Reading the interface between a minibinder and Natterin-4

The binder covers a patch of Natterin-4, from Zophobas morio, made of short strands and neighbouring loops. Prolines, methionines, a phenylalanine and an isoleucine give this surface a largely nonpolar character, with histidines and backbone groups among them. The binder has 94 residues and faces the patch with its second and third helices. All structures and outcomes here are computational predictions, and none has been measured in an assay.

Target sequence: MAGNTPFYWTNSCVADKTVPPMAVPMGFDHQGHPIYVGRAHFNNELTPAHVVPAKRLAYVPHNGKEHCVENYQLLCINLKWVSAHGGKVPPGAVQAGHNKDGSPLYVGRVCHGGSWIIGKIHPKFSVCYFPCQGKELTANSYEALVCQM

Starting binder: SLMNVVKALEDAAQKLANHGLPKPLKKYLKEVVKFDLEIIKKGKKSKFEIKNAIFKAQMMKEAVKRYAKKNPYRKEVIKLLKKLIKELKKLLKQ

A model of the two together, with the target as the first chain:
């Protein structure tokens, strides 16, 4: 697996104060807290997660709501972000997992209110869903996480 | 050399932290330096680890640009992070 991709997922949880050494933040919130790309199992899907270990917070968007999760995997990476829209993903897009029905979910991010939020790009429904203030919101334009080689 | 750059960065980063850096960024900067020192201590360094160190330095550089705009050590730390990235890229090609 690691030999053919420049990234892997490693287990972590909100109870851990330390971040795995190979995890890299995708950005920082307005207070300077590092934001990491994660994924988590939630209600029979494996979905991108918005992870802020310094706040002991990890969120996934699901069924109209923002949900807290306690256990997740953090992305250990060599990746970049590419503009995309309409549920589409460019070649090399990182698949975090799948919906309940097996359809793929890709890692995205959305700039909302001046902050980058990790979301799930859902090609079947032609949008990127993201957690925001207790809700699951949608974006037609977003950035997809892409694996370089 | 990579060690000289990391030591200079550690010193400059401490000065920057003492002059108005948000606490989470202070912690992250210390972790970046620690990771680089661990890479130097290893006799054999993986390509994946070196790439990871480069991305950490790039992220810290962007954070310093954004969150330390009025900090007197901002330019020095950015310069040292650029040097660090250059040295790590040399190591990557060995």
């Amino acid at each position: 697996m690691a030999g053919n991709t420049p990234f892997y997922w490693t287990n972590s949880c909100v109870a851990d104060k330390t971040v795995p050494p190979m995890a890299v933040p995708m950005g920082f919130d307005h207070q300077g807290h590092p934001i990491y790309v994660g994924r988590a199992h939630f209600n029979n899907e494996l979905t991108p997660a918005h992870v802020v270990p310094a706040k002991r917070l990890a969120y996934v968007p699901h069924n109209g709501k923002e949900h807290c999760v306690e256990n997740y995997q953090l992305l250990c990476i060599n990746l970049k972000w590419v503009s995309a829209h309409g549920g589409k993903v460019p070649p090399g897009a990182v698949q975090a997992g799948h919906n309940k029905d097996g359809s793929p979910l890709y890692v995205g991010r959305v700039c909302h209110g001046g902050s980058w939020i990790i979301g799930k790009i859902h090609p079947k429904f032609s949008v990127c869903y993201f957690p925001c203030q207790g809700k699951e919101l949608t974006a037609n334009s977003y950035e997809a996480l892409v694996c370089q080689m | 050399s990579l060690m000289n750059v990391v030591k200079a960065l550690e010193d400059a980063a401490q000065k920057l932290a003492n002059h108005g850096l948000p606490k989470p960024l202070k912690k992250y900067l210390k972790e970046v330096v620690k990771f680089d020192l661990e890479i130097i201590k290893k006799g054999k360094k993986s390509k994946f680890e070196i790439k990871n160190a480069i991305f950490k330095a790039q992220m810290m550089k962007e954070a310093v640009k954004r969150y330390a705009k009025k900090n007197p050590y901002r330019k020095e730390v950015i310069k040292l992070l650029k040097k660090l990235i250059k040295e790590l890229k040399k190591l990557l090609k060995q």

Each mutant is made from, and compared with, the best design so far, which I call the parent sequence. Mutations are always in the binder, and target residues are identified as such.

The first mutant has leucine in place of Pro24, methionine in place of Lys56 and histidine in place of Tyr67. Pro24 rests against target Gly32 and His33, Lys56 hydrogen-bonds to the backbone of target Pro21, and Tyr67 lies against target Phe28, His30 and Gly32 while bonding to the Phe28 and Asp29 backbone. With these mutations, the predicted association seems to deteriorate sharply. No reliable pose emerges, so the blame cannot be divided.

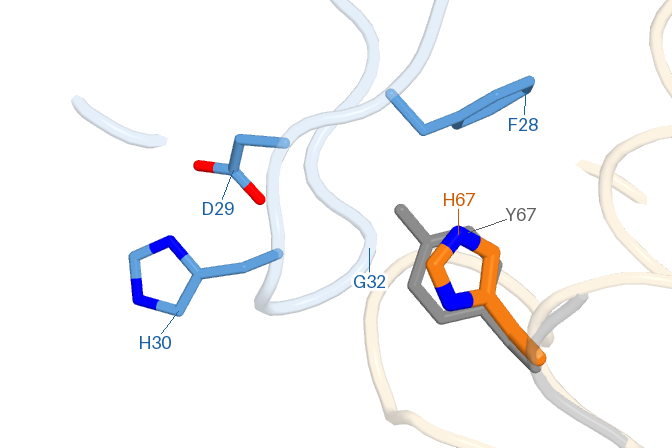
Histidine in place of Tyr67, overlaid on the parent's pose near target Phe28, Asp29, His30 and Gly32, with the old side chain gray, the new one orange and target residues blue. The close-ups each come from a single predicted structure, whose polar contacts are dashed; the discussion ignores those that don't recur across predictions.

Next is lysine in place of Tyr28, whose ring on helix 2 meets target Pro25 and Phe28. Incorporating it is predicted to reduce affinity greatly. The binder has no dependable placement, probably because a flexible, charged chain is a poor substitute for a flat ring against these nonpolar residues.

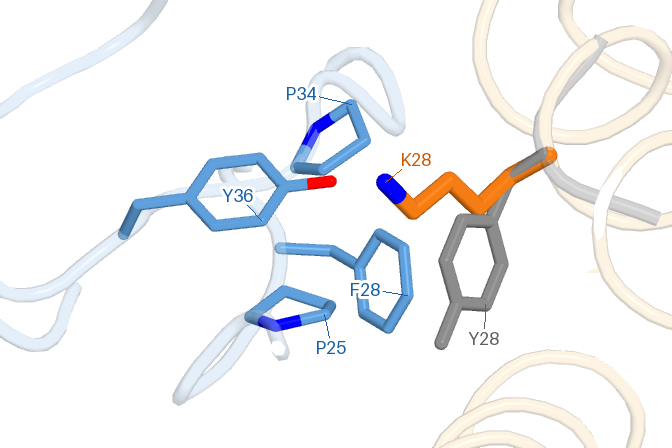
Lysine in place of Tyr28, overlaid on the parent's pose near target Pro25, Phe28 and Pro34.

Glutamate in place of Phe35 changes a residue that covers target Pro21 and Met22. Adding it should make predicted binding much weaker. The pose is again uncertain, and the likely cost is trading hydrophobic cover for a carboxylate that prefers water.

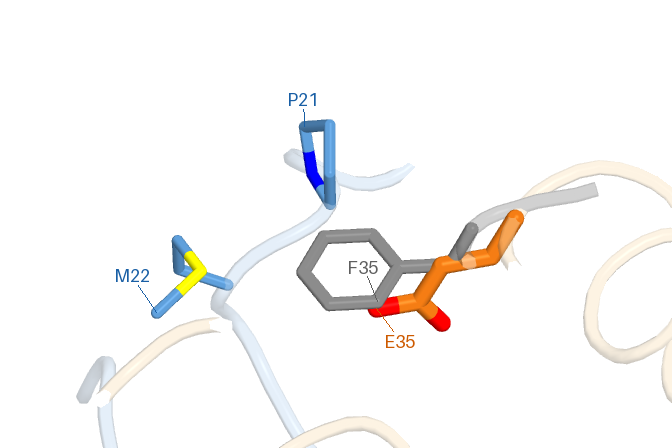
Glutamate in place of Phe35, with target Pro21 and Met22.

Now take glutamate in place of Tyr28, lysine in place of Glu38 and alanine in place of Phe55. Tyr28 meets target Pro25 and Phe28, Glu38 has no stable partner, and Phe55 touches target Asn78. The computed outcome is negative for binding. Glu28 reaches target Phe28 and Pro34 but not Pro25, Lys38 stays free, and Ala55 touches target Val24 and Asn78. Binder Phe48 also loses target Tyr8 and Met22. Removing aromatic surface may be the cause, though no mutation is isolated.

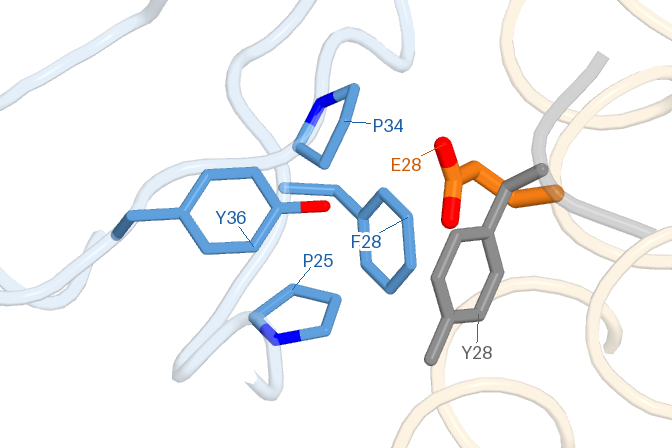
Glutamate in place of Tyr28, with target Pro25, Phe28 and Pro34.

Valine in place of Asn52 alters a helix 3 residue that touches target Met22 and hydrogen-bonds to its backbone. Once it is made, the modelled interaction is strengthened, and this becomes the parent sequence. Val52 keeps the Met22 contact without the bond, while binder Phe48 loses target Pro6 and Tyr67 loses target His30. A small hydrophobic group plausibly suits the methionine better than an amide, which must shed water to sit there.

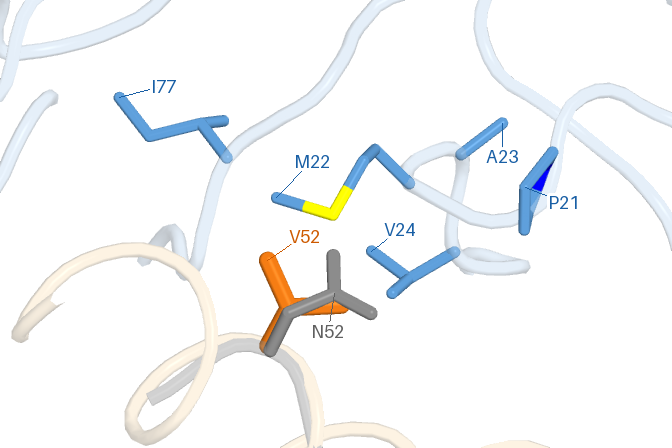
Valine in place of Asn52, with target Met22, Val24 and Ile77.

The next mutant has methionine in place of Phe35, leucine in place of Phe55 and isoleucine in place of Ala63. The old residues touch target Pro21 and Met22, Val24 and Asn78, and Phe28, respectively. With these in place, the binder is predicted to underperform the parent badly. Met35 only grazes Pro21, Leu55 keeps just Asn78, and Ile63 still meets Phe28. Binder Met59 loses target Met26, and Tyr67 loses its close fit against target Phe28 and Gly32. Hydrophobicity alone is apparently not enough, and shape may matter too.

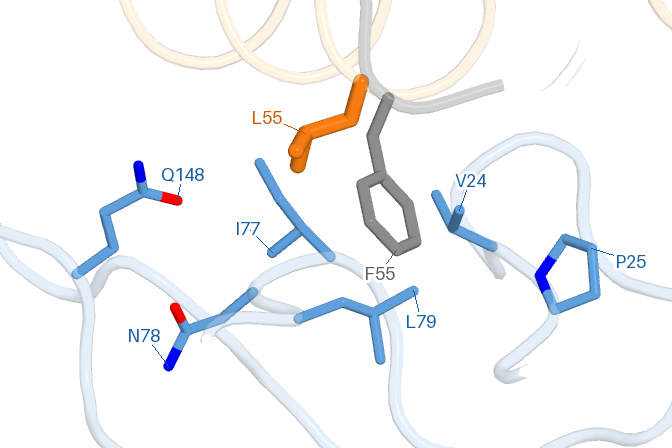
Leucine in place of Phe55, with target Val24, Ile77 and Asn78.

With methionine in place of Phe48, whose ring contacts target Tyr8, Met22, Cys76 and Ile77, the predicted association seems to improve. The mutation is carried forward. Met48 keeps only Ile77, which binder Val52 now reaches as well. A flexible side chain may let helix 3 settle more comfortably, although the contacts alone do not explain the gain.

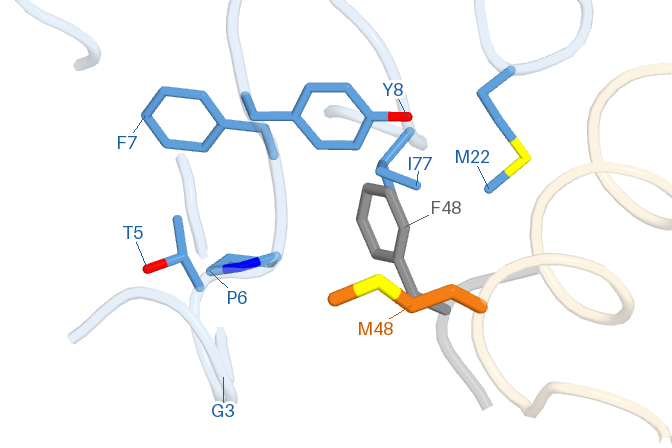
Methionine in place of Phe48, with target Pro6, Tyr8, Met22 and Ile77.

Isoleucine in place of Phe35 revisits the contact with target Pro21 and Met22. Incorporating it is expected to reduce affinity. Ile35 makes no lasting contact, and binder Lys56 loses a hydrogen bond to the backbone of target Ala23. The shorter, branched side chain probably cannot reach as the ring does.

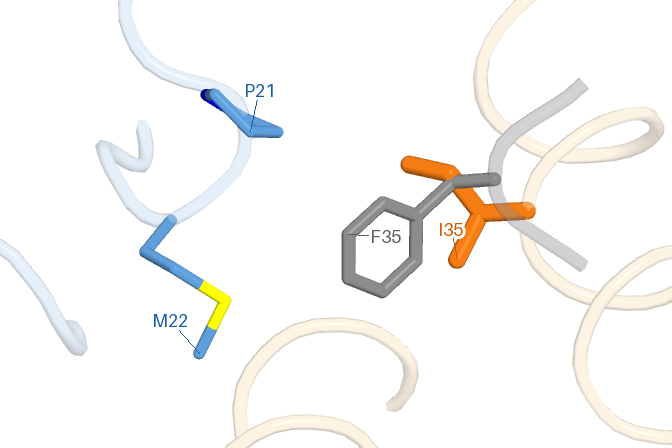
Isoleucine in place of Phe35, with target Pro21 and Met22.

Another mutant has aspartate in place of Glu49, phenylalanine in place of Arg66 and threonine in place of Tyr67. Glu49 lies against target Met22, Arg66 brushes target Phe28, His30 and Gly114, and Tyr67 contacts target Phe28 and Gly32 and bonds to the Phe28 and Asp29 backbone. Adding these should make predicted binding far weaker. Asp49 hardly reaches Met22, and neither Phe66 nor Thr67 holds the target. Losing the ring at 67 is a plausible but unisolated cause.

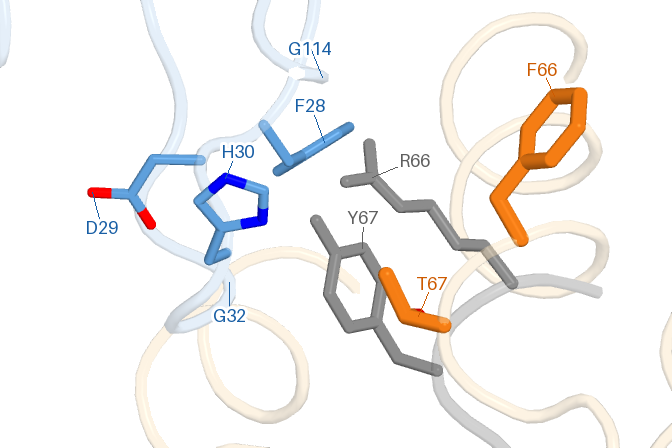
Threonine in place of Tyr67 and phenylalanine in place of Arg66, with target Phe28, Asp29, His30 and Gly32.

For lysine in place of Phe35, the ring over target Pro21 and Met22, the computed outcome is negative for binding. Lys35 finds no stable partner. Binder Leu25 also loses target Gly32, Glu49 loses target Met22, and Lys56 loses its bond to target Ala23. Since both charges and isoleucine fall short here, the ring itself seems to matter.

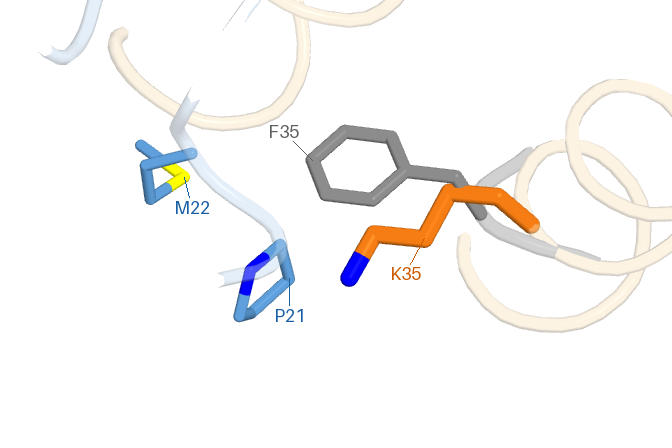
Lysine in place of Phe35, with target Pro21 and Met22.

Tyrosine in place of Phe55 adds a hydroxyl to a ring beside target Val24 and Asn78. Once it is made, the modelled interaction is about preserved, and the parent stays. Tyr55 keeps those contacts and adds target Ile77, while binder Arg66 bonds to the backbone of target Phe28. The site apparently accommodates the hydroxyl without rewarding it.

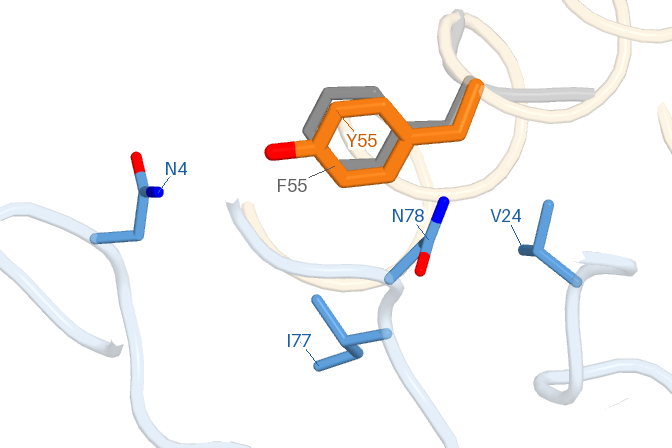
Tyrosine in place of Phe55, with target Val24, Ile77 and Asn78.

Next come lysine in place of Glu38, alanine in place of Phe55 and tyrosine in place of Lys56. Glu38 is free, Phe55 touches target Val24 and Asn78, and Lys56 lies along Val24 while bonding to the backbone of target Pro21 and Ala23. With these in place, the binder is predicted to underperform the parent. Lys38 stays free, Ala55 retains both partners, and Tyr56 keeps lysine's contacts and adds target Pro25. These contacts do not explain the decline.

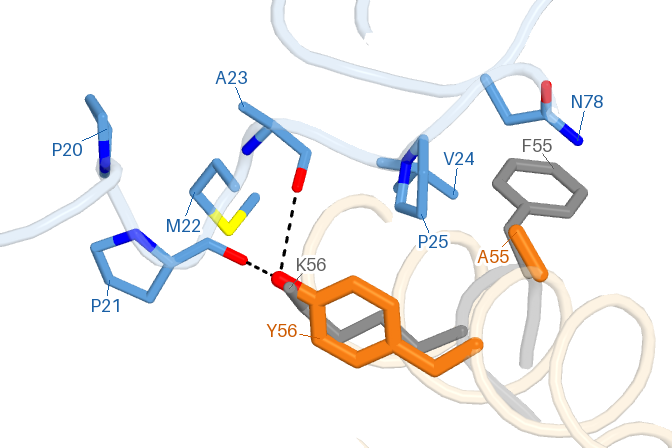
Tyrosine in place of Lys56 and alanine in place of Phe55, with target Pro21, Ala23, Val24, Pro25 and Asn78.

Consider alanine in place of Pro22, phenylalanine in place of Leu25 and arginine in place of Lys56. Pro22, in a binder loop, skims target Gln31, Leu25 meets target Phe28 and Gly32, and Lys56 engages target Pro21, Ala23 and Val24. With these mutations, the predicted association seems to deteriorate severely. No trustworthy pose results. A looser loop or a bulkier charged group could each contribute, but they cannot be separated.

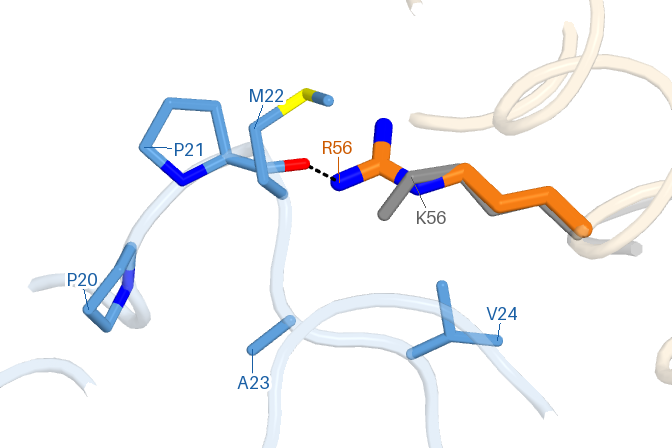
Arginine in place of Lys56, with target Pro21, Ala23 and Val24.

Tyrosine in place of Lys56, now alone, replaces the side chain that touches target Val24 and bonds to the Pro21 and Ala23 backbone. Incorporating it is predicted to reduce affinity greatly. Tyr56 keeps the bonds but lies against target Pro21 and Pro25 instead of Val24, while binder Met48 gains target Met22 and Val52 gains Val24. The contacts offer no clear explanation, though a slender amine may suit these backbone carbonyls better than a rigid ring.

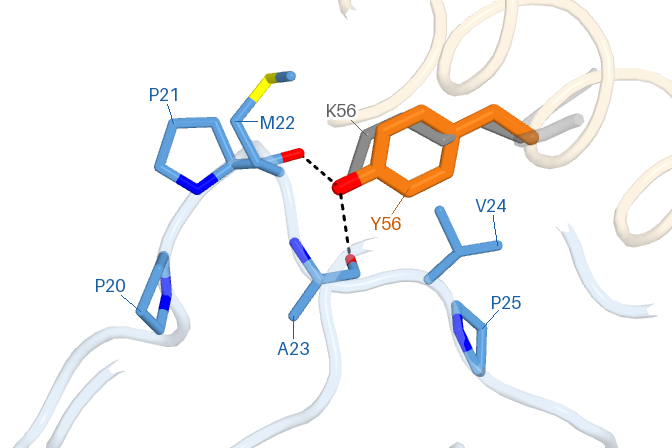
Tyrosine in place of Lys56, with target Pro21, Ala23, Val24 and Pro25.

Then come methionine in place of Lys51, glycine in place of Ala63 and phenylalanine in place of Tyr67. Lys51 has no stable partner, Ala63 touches target Phe28, and Tyr67 contacts target Phe28 and Gly32 and bonds to the Phe28 and Asp29 backbone. Adding these should make predicted binding tighter, and all three enter the parent sequence. Met51 grazes target Pro6, Gly63 only brushes Phe28, and Phe67 sits against target Phe28, His30 and Gly32. Binder Arg66 now bonds to the Phe28 backbone, and Leu25 loses Gly32. Tyrosine's hydroxyl looks dispensable in this setting, but the credit belongs to the set.

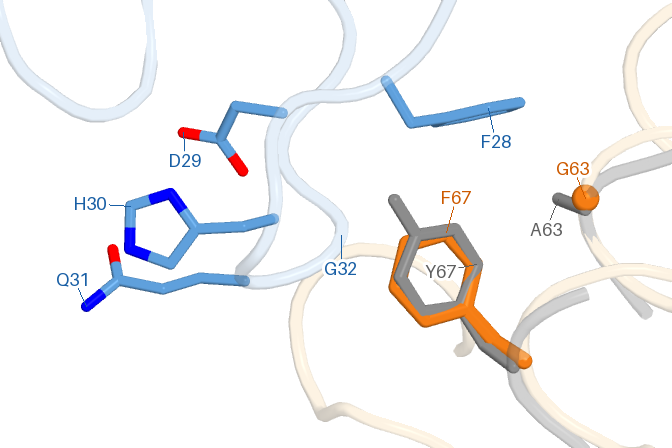
Phenylalanine in place of Tyr67 and glycine in place of Ala63, with target Phe28, Asp29, His30 and Gly32.

Glutamate in place of Arg66 reverses the charge of the residue bonded to the target's Phe28 backbone. The computed outcome is roughly flat for binding, and the parent stays. Glu66 makes no persistent contact, so that bond probably contributes little.

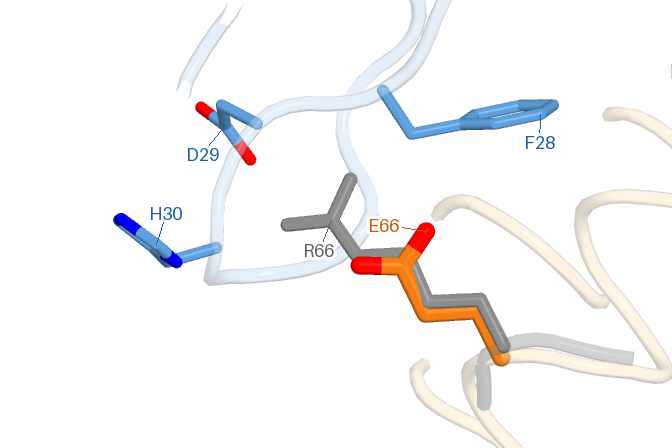
Glutamate in place of Arg66, with target Phe28, Asp29 and His30.

Now take phenylalanine in place of Leu25, tyrosine in place of Phe35 and lysine in place of Arg66. Leu25 touches target Phe28, Phe35 covers target Pro21 and Met22, and Arg66 bonds to the target's Phe28 backbone. Once these are made, the modelled interaction is about preserved, so they are not kept. Phe25 still meets Phe28 and forms a backbone-to-backbone bond with target Gly32, Tyr35 holds only Pro21, and Lys66 keeps arginine's bond. Binder Phe55 gains target Asn78, and Phe67 loses target His30. Each mutation conserves the original chemistry, which may explain the tolerance.

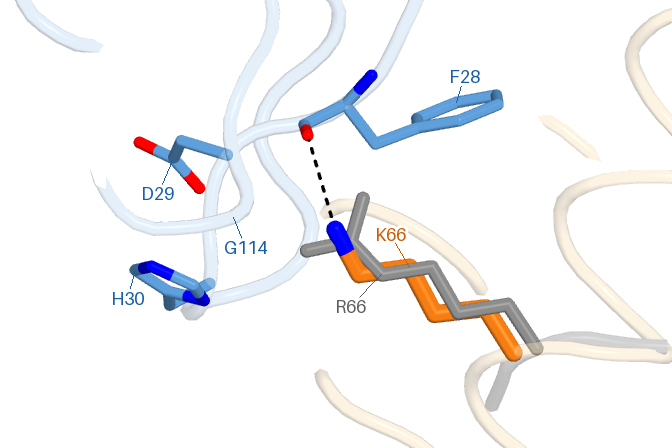
Lysine in place of Arg66, with target Phe28, Asp29 and His30.

With methionine in place of Lys47, a helix 3 residue with no regular target contact, the binder is predicted to roughly match the parent, which stays. Met47 also finds no partner, so the position probably lies outside the interface.

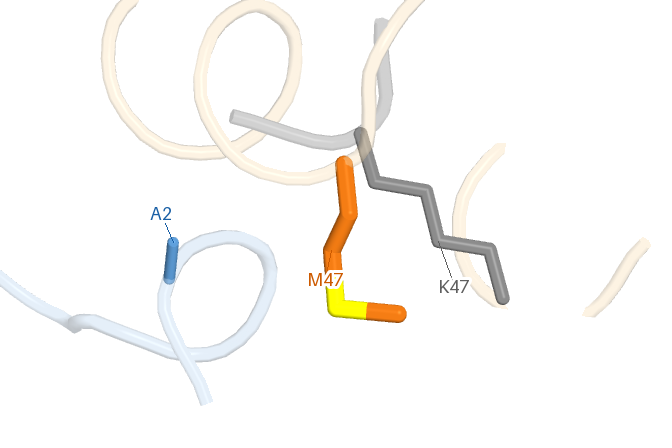
Methionine in place of Lys47, with target Ala2.

The best design overall carries Met48, Met51, Val52, Gly63 and Phe67. It is predicted to bind far better than the starting binder, with a confidently modelled interface.

Final binder: SLMNVVKALEDAAQKLANHGLPKPLKKYLKEVVKFDLEIIKKGKKSKMEIMVAIFKAQMMKEGVKRFAKKNPYRKEVIKLLKKLIKELKKLLKQ

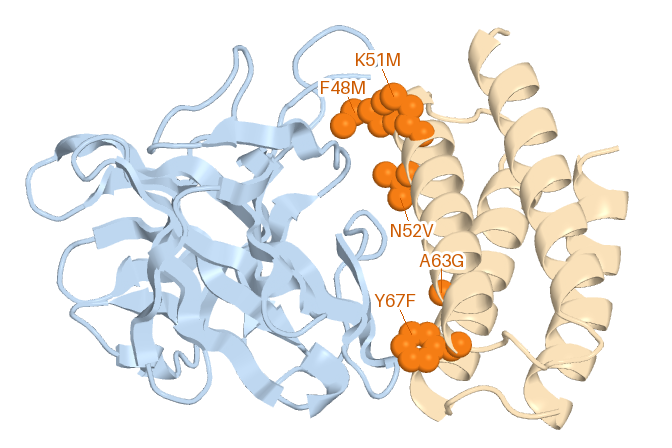
The final complex, with the target pale blue, the binder pale orange and the side chains that differ from the start as orange spheres.

For this target, the predictions favor a mostly hydrophobic face with well-placed rings. On helix 2, that means Tyr28 against target Pro25, Phe28 and Pro34, and an aromatic at 35 over target Pro21 and Met22. On helix 3, they favor flexible methionine at 48 near target Pro6 and Ile77, and compact valine at 52 against Met22 and Ile77. Phenylalanine or tyrosine serves at 55, and lysine at 56 supplies the hydrogen bonds to the target's Pro21 and Ala23 backbone. Phenylalanine at 67 covers target Phe28, His30 and Gly32, though its support comes only in combination with Met51 and Gly63. Binder Pro24, Leu25, Glu49 and Met59 also line the interface but are never varied alone, while positions 47 and 66 appear tolerant.

The predictions argue against charge at 28 or 35, isoleucine at 35 and tyrosine at 56. They also suggest choosing for fit over extra contacts, since valine at 52 gives up a hydrogen bond, methionine at 48 touches less of the target, and both improve predicted binding.